The target is the nucleoid-associated protein DCK95_05025 from Anaerolineae.

Target sequence: MARGQKGLMDSENLMGQMREMQEHLKVAQKELEKEEISADVRGGAIKITFTGAQECKSVEIDPELLKTLDAAALEGLMMDVINKGLDRVRKHTMKKLGPISGMGR

Starting nanobody binder, numbered sequentially along the chain: QVQLVESGGGLVQPGGRLRLSCAASGFTFSNFGMQWYRQSPGTERELVAAINATDGDTDYGDSVKGRFTISRDNAKTTVYLEMNSLKPEDTATYYCSARRNTIKYWGRGTQVTVSS

Computed backbone of the complex, before any changes:
């Protein structure tokens, strides 16, 4: 029956699109692992760098700023810069993967 | 040669206002985060205000939050500090600073004195 063969061809076309999408996602994810995304506060006096895979690569703190901070103040600034960095990674990931997967955009 | 030149300091009465400028040259200004620090004799330098290069986000020390505003003009390679509702405890030498990763430059400072 031509309907059965047409239905199978539609399935095979969909499966081909799915495999192509998976391959593009795999490539994009490998690129993300190598990319560096940074965030800073205090004009760069505290800077954190993540990979696109959310691995923290570095933390930089200006010694001059550190002289004037107690632990509570530093903890607050670190929380701010970490969350800023993670938000940037999330947004970057969505921009890169969204068009491929049809998820965010 | 790198230069950061502060100006706009002076003597002002409590409740007054001043606008500091820091003119920069000798480096790619738009790549640097900018800060204002201040120091009174016998104290450590303290961060007053900062503005990121990457996104223009600003930060302020708790004692000046709501009264001071940092801004930058990349075309004029200048950073500003608008100081309102000045108090005697704001009396200090104010220093402009530029930072990119491990590179940091300092200005010579400008004196702000808040007194009756």
């Amino acid at each position: 029956m031509a309907r059965g063969q047409k239905g199978l061809m539609d399935s095979e076309n969909l499966m081909g699109q799915m495999r192509e999408m998976q391959e593009h996602l795999k490539v994009a994810q490998k690129e993300l692992e190598k990319e560096e995304i940074s965030a800073d506060v205090r004009g760069g006096a505290i800077k954190i760098t993540f990979t696109g895979a959310q691995e923290c690569k570095s933390v930089e703190i200006d010694p001059e700023l550190l002289k004037t901070l107690d632990a509570a103040a530093l903890e607050g600034l670190m929380m701010d810069v970490i969350n800023k960095g993670l938000d940037r990674v999330r947004k970057h990931t969505m921009k890169k993967l969204g068009p491929i997967s049809g998820m965010g955009r | 040669q790198v230069q950061l030149v502060e100006s706009g300091g002076g003597l002002v009465q409590p409740g007054g206002r001043l606008r500091l400028s820091c003119a920069a040259s000798g480096f790619t200004f738009s790549n640097f985060g900018m800060q204002w620090y201040r120091q009174s004799p016998g104290t450590e330098r303290e961060l007053v205000a900062a503005i990121n290069a990457t996104d223009g986000d600003t930060d302020y020390g708790d004692s000046v939050k709501g009264r001071f505003t940092i801004s930058r003009d990349n075309a004029k390679t200048t950073v500003y500090l608008e100081m309102n509702s000045l108090k005697p405890e704001d009396t200090a030498t104010y220093y402009c600073s530029a930072r990119r990763n491990t590179i940091k430059y300092w200005g010579r400072g400008t004196q702000v004195t808040v007194s009756s």

All structures and outcomes described here are computed predictions, and none has been verified by measurement.

Step 1 changes binder aspartate 59 to tyrosine, in CDR2. The starting design has no reliably modelled position on the target, so Asp59 has no assignable contacts. The binder with this substitution is predicted to outbind the starting design and becomes the working design. Tyr59 lies against the target's loop residue Arg42, where an aromatic ring probably offers a broad surface to the long arginine side chain.

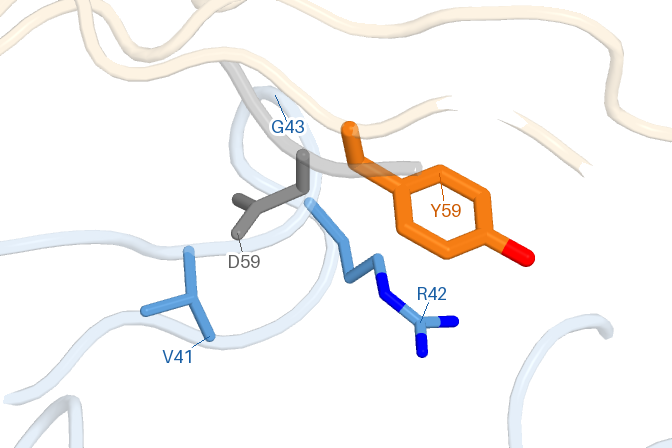
Aspartate 59 to tyrosine near target Val41, Arg42 and Gly43, with the old side chain gray, the new one orange and target residues blue, as in all close-ups. In every panel, a dashed line is a polar contact in that particular model; the description keeps to bonds found in a majority of the models.

Step 2 changes glycine 33 to serine, in CDR1. Gly33 only grazes the target's Asp40, Gly43 and Gly44. Introducing serine sharply lowers the predicted affinity, and Gly33 stays. The model can no longer place the binder with confidence. The glycine's light contact may reflect a close fit against the target loop, with little room for even a small side chain.

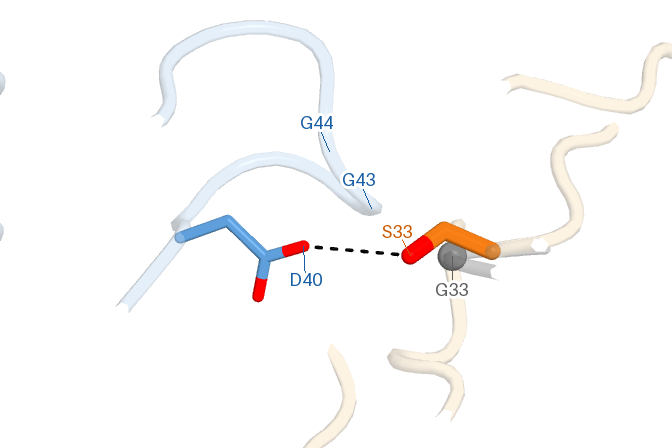
Glycine 33 to serine, with target Asp40, Gly43 and Gly44.

Step 3 changes the same glycine 33 to arginine, at the edge of the target's Asp40, Gly43 and Gly44. In this variant, the modelled association is much weaker than in the working design, which is retained. No dependable binding arrangement emerges. Arginine could in principle pair with the target's Asp40, but its bulk probably prevents the close approach that glycine allows.

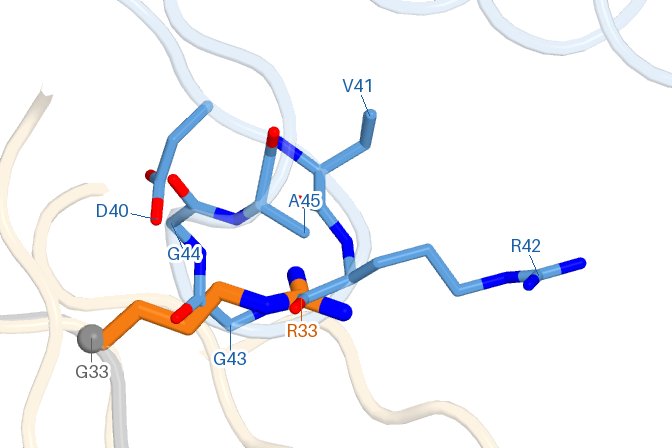
Glycine 33 to arginine, overlaid on the earlier complex, with target Asp40 through Ala45.

Step 4 combines threonine 54 to isoleucine and aspartate 57 to serine in CDR2 with asparagine 101 to serine in CDR3. Thr54 rests on the target's Ala39 and hydrogen-bonds to Asp40 through both side chain and backbone, and to Arg88 through its backbone. Asp57 forms a salt bridge with target Lys84, while Asn101 hydrogen-bonds to target Lys47 and touches Glu60. The variant is expected to bind far worse and is discarded. Its placement is uncertain. Several polar partners are removed together, so no single substitution can be blamed.

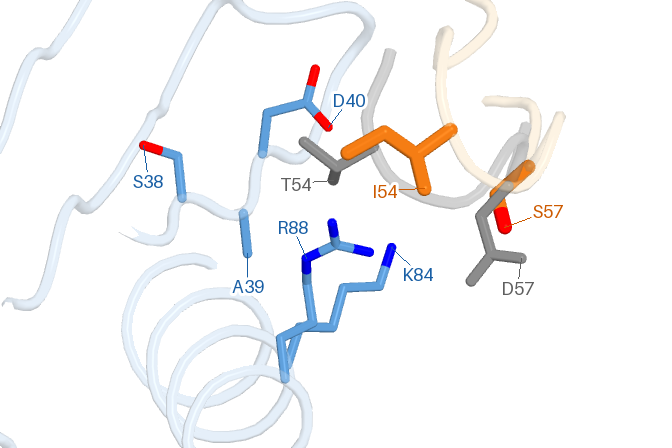
Threonine 54 to isoleucine and aspartate 57 to serine, with target Ala39, Asp40, Lys84 and Arg88.

Step 5 changes threonine 54 to proline, at the residue bonded to the target's Asp40 and Arg88. The predicted result is that binding deteriorates severely, and Thr54 is kept. The model finds no convincing complex. Proline has neither a hydroxyl nor a backbone NH, and it restricts the loop's shape, so it probably cannot sustain the hydrogen bonds along this target strand.

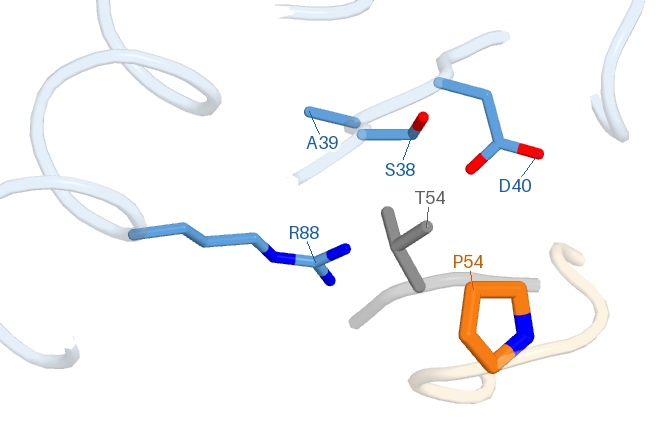
Threonine 54 to proline, with target Ser38, Ala39, Asp40 and Arg88.

Step 6 changes arginine 99 to tyrosine, in CDR3. Arg99 forms a salt bridge with the target's Asp62 and a hydrogen bond to the backbone of Gly44. The binder with tyrosine is predicted to outbind the working design by a wide margin and replaces it. Tyr99 lies across target Ile61, Asp62 and Pro63. Binder Met34 gains a backbone-to-backbone hydrogen bond with target Gly43, and Asn101 trades its earlier contacts for a backbone hydrogen bond to target Glu60. Binder Gln35 loses its bond to the target's Arg42 backbone. A ring covering this partly nonpolar patch appears to be worth more than the salt bridge it displaces.

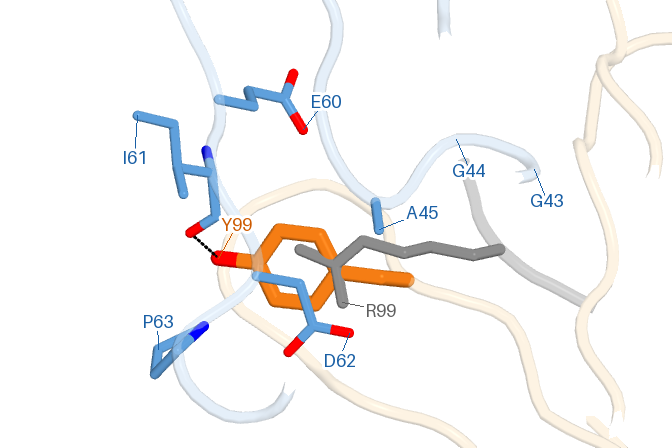
Arginine 99 to tyrosine, with target Gly44, Ile61, Asp62 and Pro63.

Step 7 changes tyrosine 59 to arginine, replacing the ring that rests on the target's Arg42. Introducing arginine greatly lowers the computed affinity, so Tyr59 stays. Arg59 still touches target Arg42, but now brings two positive charges together. Repulsion and the loss of the aromatic surface are the likely costs.

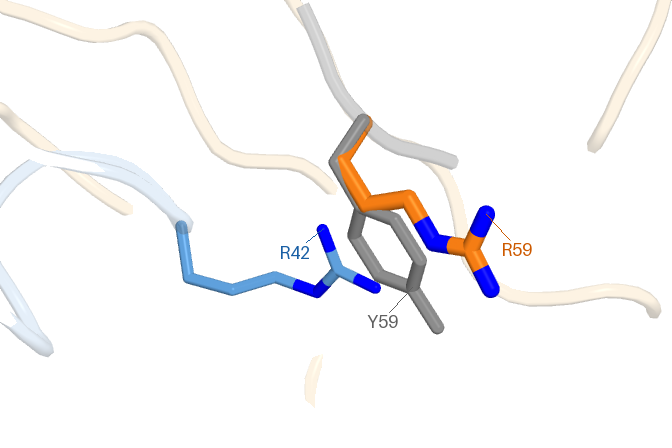
Tyrosine 59 to arginine, with target Arg42.

Step 8 combines asparagine 31 to arginine in CDR1 with asparagine 101 to aspartate and threonine 102 to arginine in CDR3. Of the old residues, only Asn101 has a steady contact, its backbone hydrogen bond to the target's Glu60. In this variant, the predicted association is about as strong as in the working design, which is unchanged. Arg31 makes no lasting contact. Asp101 forms a salt bridge with target Lys47 but sits near the like-charged Glu60, which Arg102 now touches and bonds to through its backbone. Binder Gln35 and Leu47 gain contacts with target Arg42, and Leu47 with Leu65, while Met34 and Asn52 lose some around the same target loop. The gains and losses seem to cancel.

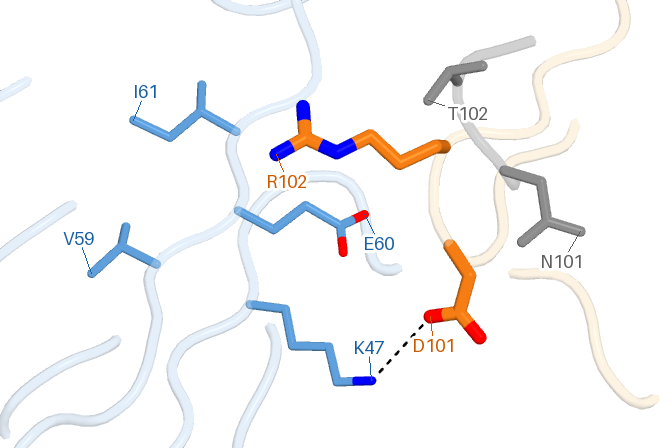
Asparagine 101 to aspartate and threonine 102 to arginine, with the earlier binder overlaid on the new complex and target Lys47, Val59, Glu60 and Ile61.

Step 9 changes threonine 54 to aspartate. Thr54 still rests on the target's Ala39 and hydrogen-bonds to Asp40 and Arg88. The variant is expected to bind worse and is not adopted. Binder Asp54 and Asp55 form salt bridges with target Arg88, but Asp54 lies near the negative Asp40 and keeps none of the threonine's hydrogen bonds. Binder Met34 and Asn52 also lose contacts. With the CDR2 loop as it stands, the new charge pairs apparently fail to compensate for the lost hold on the strand.

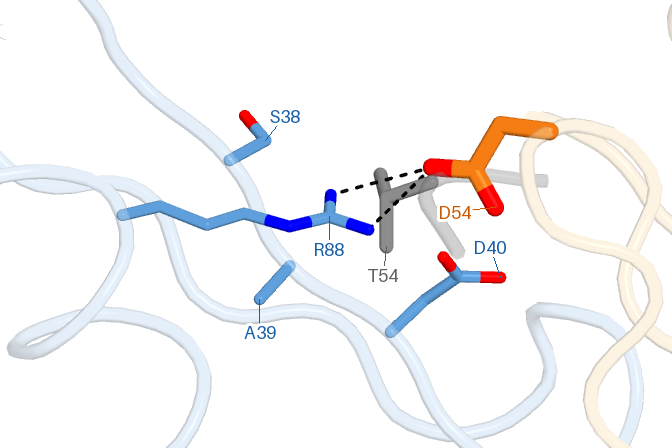
Threonine 54 to aspartate, with target Ser38, Ala39, Asp40 and Arg88.

Step 10 changes glycine 33 to valine, where the binder skims the target's Asp40, Gly43 and Gly44. The prediction here is that binding deteriorates greatly, and the glycine is kept. Val33 presses on target Gly44, and binder Met34 and Gln35 both lose their hydrogen bonds to Gly43. Binder Ala50 shifts from target Arg42 to Gly43, while Gln35 and Tyr37 bond to target Asp62. The added side chain probably pushes the target loop out of its close fit.

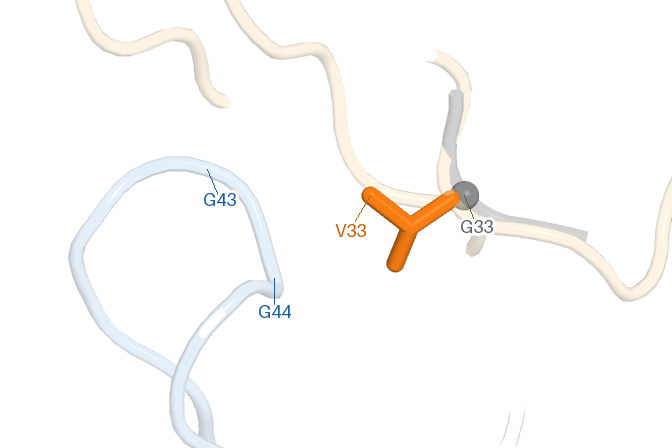
Glycine 33 to valine, with the earlier binder overlaid on the new complex and target Gly43 and Gly44.

Step 11 changes threonine 102 to arginine on its own. Thr102 has no persistent contact with the target. The binder with this substitution is predicted to roughly match the working design, which keeps Thr102. Arg102 touches target Glu60 and bonds to it through its backbone, without forming a salt bridge. The contacts around target Arg42 shift as in step 8, suggesting an alternative fit of similar quality.

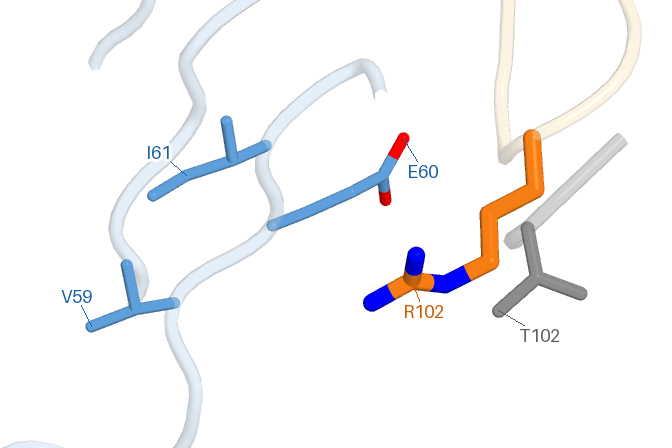
Threonine 102 to arginine, with target Val59, Glu60 and Ile61.

Step 12 combines asparagine 52 to arginine, threonine 54 to arginine and tyrosine 99 to lysine. Asn52, in CDR2, hydrogen-bonds to the backbone of the target's Asp40, Arg42 and Gly43 and lies against Asp40 and Val41. Thr54 holds target Asp40 and Arg88, and Tyr99 covers target Ile61 through Pro63. Introducing these substitutions lowers the modelled affinity drastically, and none is kept. The binder sits differently, with no steady target contact from any new residue. Long, positive side chains probably cannot reproduce these close interactions, although their separate effects are unresolved.

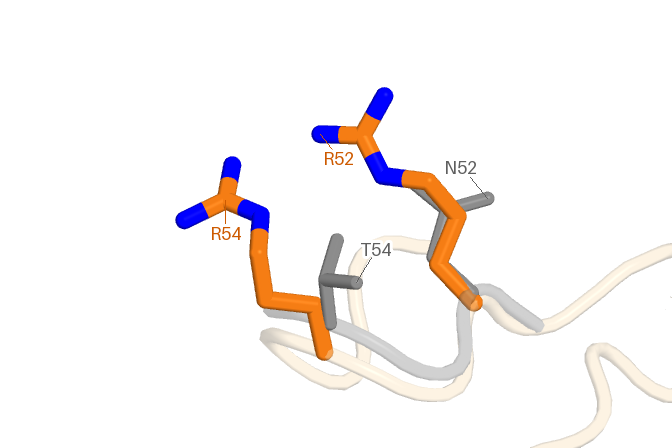
Asparagine 52 to arginine and threonine 54 to arginine, with the earlier binder overlaid on the new complex and no target residue near enough to draw.

Step 13 combines tyrosine 59 to aspartate, asparagine 101 to aspartate and lysine 104 to threonine. Tyr59 rests on the target's Arg42, Asn101 bonds to target Glu60, and Lys104 forms a salt bridge with target Asp62. In this variant, the computed association is far weaker than in the working design, which stands. Asp59 makes a salt bridge and a hydrogen bond with target Arg42, but Asp101 sits near the negative Glu60 and Thr104 scarcely reaches Asp62. The lost ring, the lost lysine charge and the new repulsion may each contribute.

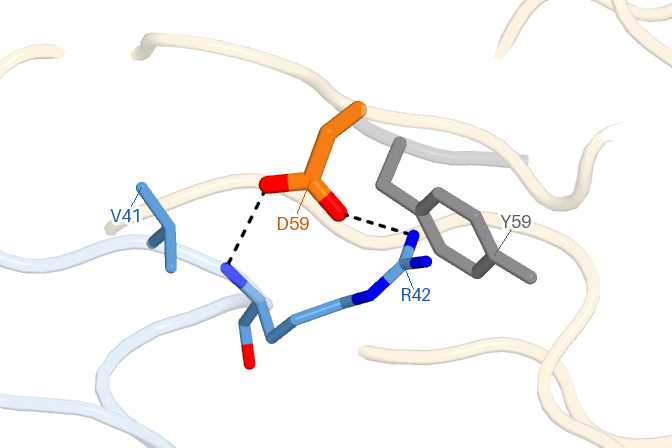
Tyrosine 59 to aspartate, with target Val41 and Arg42.

Step 14 combines tyrosine 59 to aspartate, tyrosine 99 to arginine and lysine 104 to threonine. The tyrosines lie on the target's Arg42 and on Ile61 through Pro63, respectively, and Lys104 pairs with target Asp62. The variant is expected to bind much worse and is set aside. Asp59 hydrogen-bonds to the target's Arg42 backbone, and Arg99 takes over the salt bridge to Asp62, which Thr104 only brushes. Reversing both earlier tyrosine gains could account for the decline, so the cost of losing Lys104 remains uncertain.

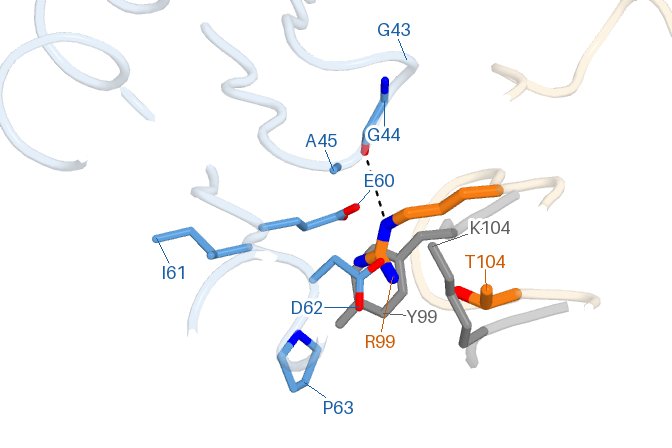
Tyrosine 99 to arginine and lysine 104 to threonine, with target Gly44, Ala45, Ile61, Asp62 and Pro63.

Step 15 combines threonine 54 to aspartate, aspartate 57 to glycine and arginine 100 to leucine. Thr54 bonds to the target's Asp40 and Arg88, Asp57 pairs with target Lys84, and Arg100, in CDR3, only grazes target Glu60. The predicted result is that binding improves, and all three substitutions enter the working design. Asp54 now forms the salt bridge with target Lys84, lies against Ala39 and Arg88, and retains backbone-mediated hydrogen bonds to Asp40 and Arg88, despite sharing Asp40's charge. Gly57 and Leu100 make no steady contacts. Binder Asp55 no longer sits near target Asp40, and Asn101 loses its bond to target Glu60. Because Asp54 alone is unfavorable in step 9, the gain depends on one or both accompanying substitutions. Glycine may relieve crowding of negative charges or let CDR2 settle, but no variant isolates its effect.

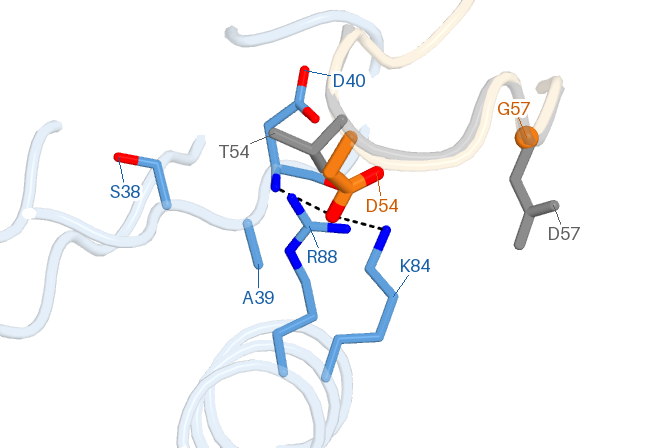
Threonine 54 to aspartate and aspartate 57 to glycine, with target Ala39, Asp40, Lys84 and Arg88.

Step 16 changes glycine 33 to threonine, again beside the target's Asp40, Gly43 and Gly44. The binder with threonine is predicted to fall far short of the working design, so Gly33 remains. The model gives no trustworthy placement. Small, large, polar and nonpolar replacements all fare poorly here, which points to a need for glycine's minimal size or backbone flexibility.

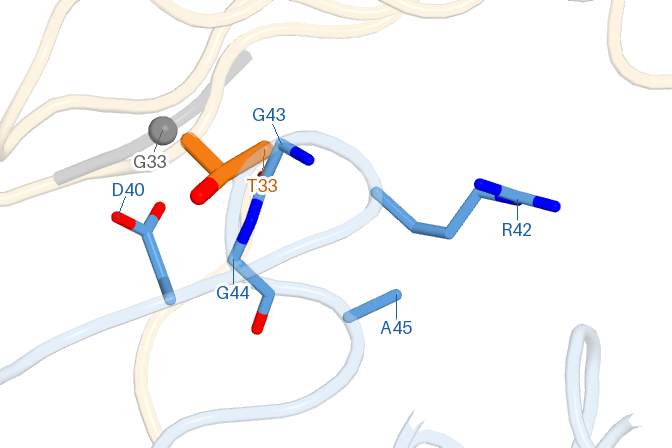
Glycine 33 to threonine, overlaid on the earlier complex, with target Asp40 and Arg42 through Ala45.

Step 17 changes asparagine 31 to arginine on its own. Asn31 now makes faint contact with the target's Lys47. Introducing arginine leaves the predicted affinity about the same, and Asn31 is retained. Arg31 makes the same glancing contact, so this position is probably too peripheral to matter much.

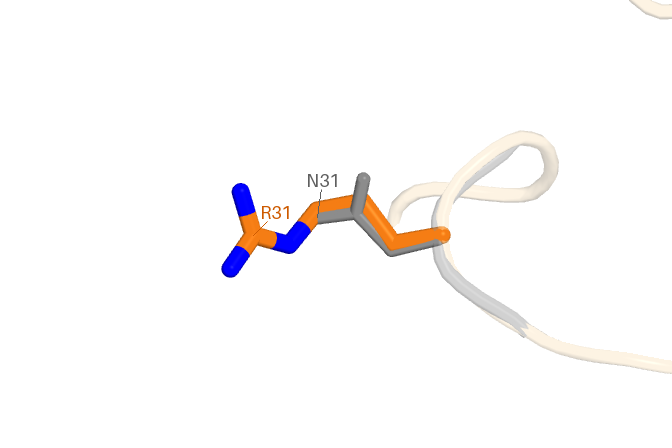
Asparagine 31 to arginine, with no target residue near enough to draw.

Step 18 combines aspartate 55 to valine, tyrosine 59 to valine and asparagine 101 to serine. Asp55 forms a salt bridge with the target's Lys84, Tyr59 rests on target Arg42, and Asn101 just reaches target Glu60. In this variant, the modelled association is much weaker than in the working design, and the substitutions are dropped. The binder has no well-defined position. Losing both a charge pair and an aromatic surface is a plausible cause, though the three effects cannot be separated.

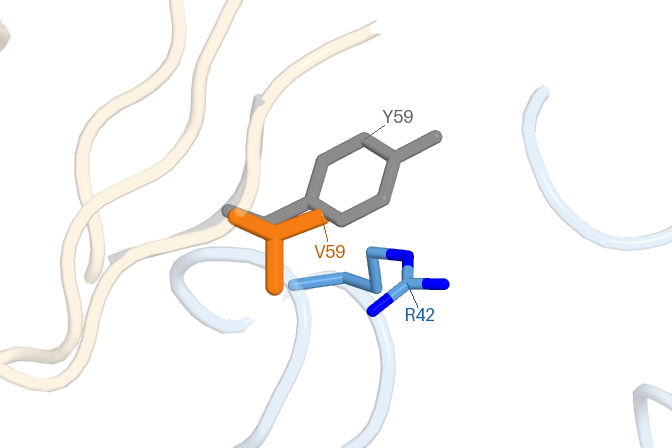
Tyrosine 59 to valine, overlaid on the earlier complex, with target Arg42.

The best design overall is that of step 15, carrying Asp54, Gly57, Tyr59, Tyr99 and Leu100. It is predicted to bind far better than the starting design, with a confidently modelled interface.

Final binder sequence: QVQLVESGGGLVQPGGRLRLSCAASGFTFSNFGMQWYRQSPGTERELVAAINADDGGTYYGDSVKGRFTISRDNAKTTVYLEMNSLKPEDTATYYCSAYLNTIKYWGRGTQVTVSS

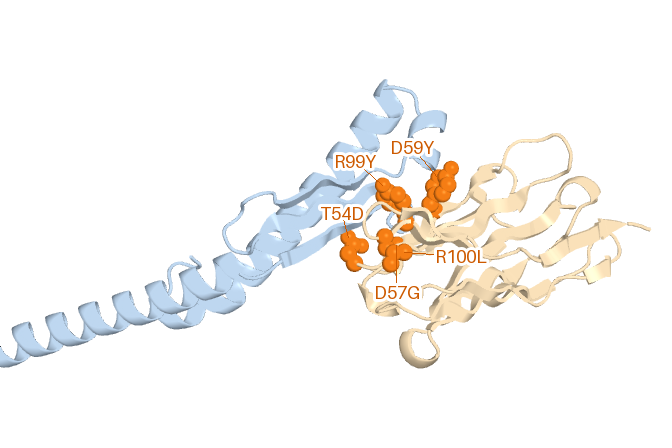
The whole final complex, with the target pale blue, the binder pale orange and the side chains that differ from the start as orange spheres.

The predictions favor a binder that fits closely around the target's Asp40 to Gly44 segment. Glycine at binder position 33 appears to permit that fit, while Met34, Gln35 and Asn52 hydrogen-bond to the target backbone and Ala53 bonds to target Asp40. Tyrosine is favored at two binder positions: 59, against target Arg42 alongside Ala50, and 99, across target Ile61 to Pro63. Binder Tyr37 adds contact with target Glu64.

Complementary charges flank this core, with binder Lys104 pairing with target Asp62, and binder Asp54 and Asp55 with target Lys84. Position 54 seems to need a short polar residue that preserves hydrogen bonding to target Asp40 and Arg88. Threonine serves, and aspartate is favored only in the design that also carries Gly57 and Leu100. Binder positions 31 and 102 tolerate arginine without predicted benefit.

The predictions argue against adding a side chain at binder position 33, placing proline at 54, setting a positive charge at 59 opposite target Arg42, or trading either of the tyrosines at 59 and 99 for a charged residue, even one that can form a salt bridge.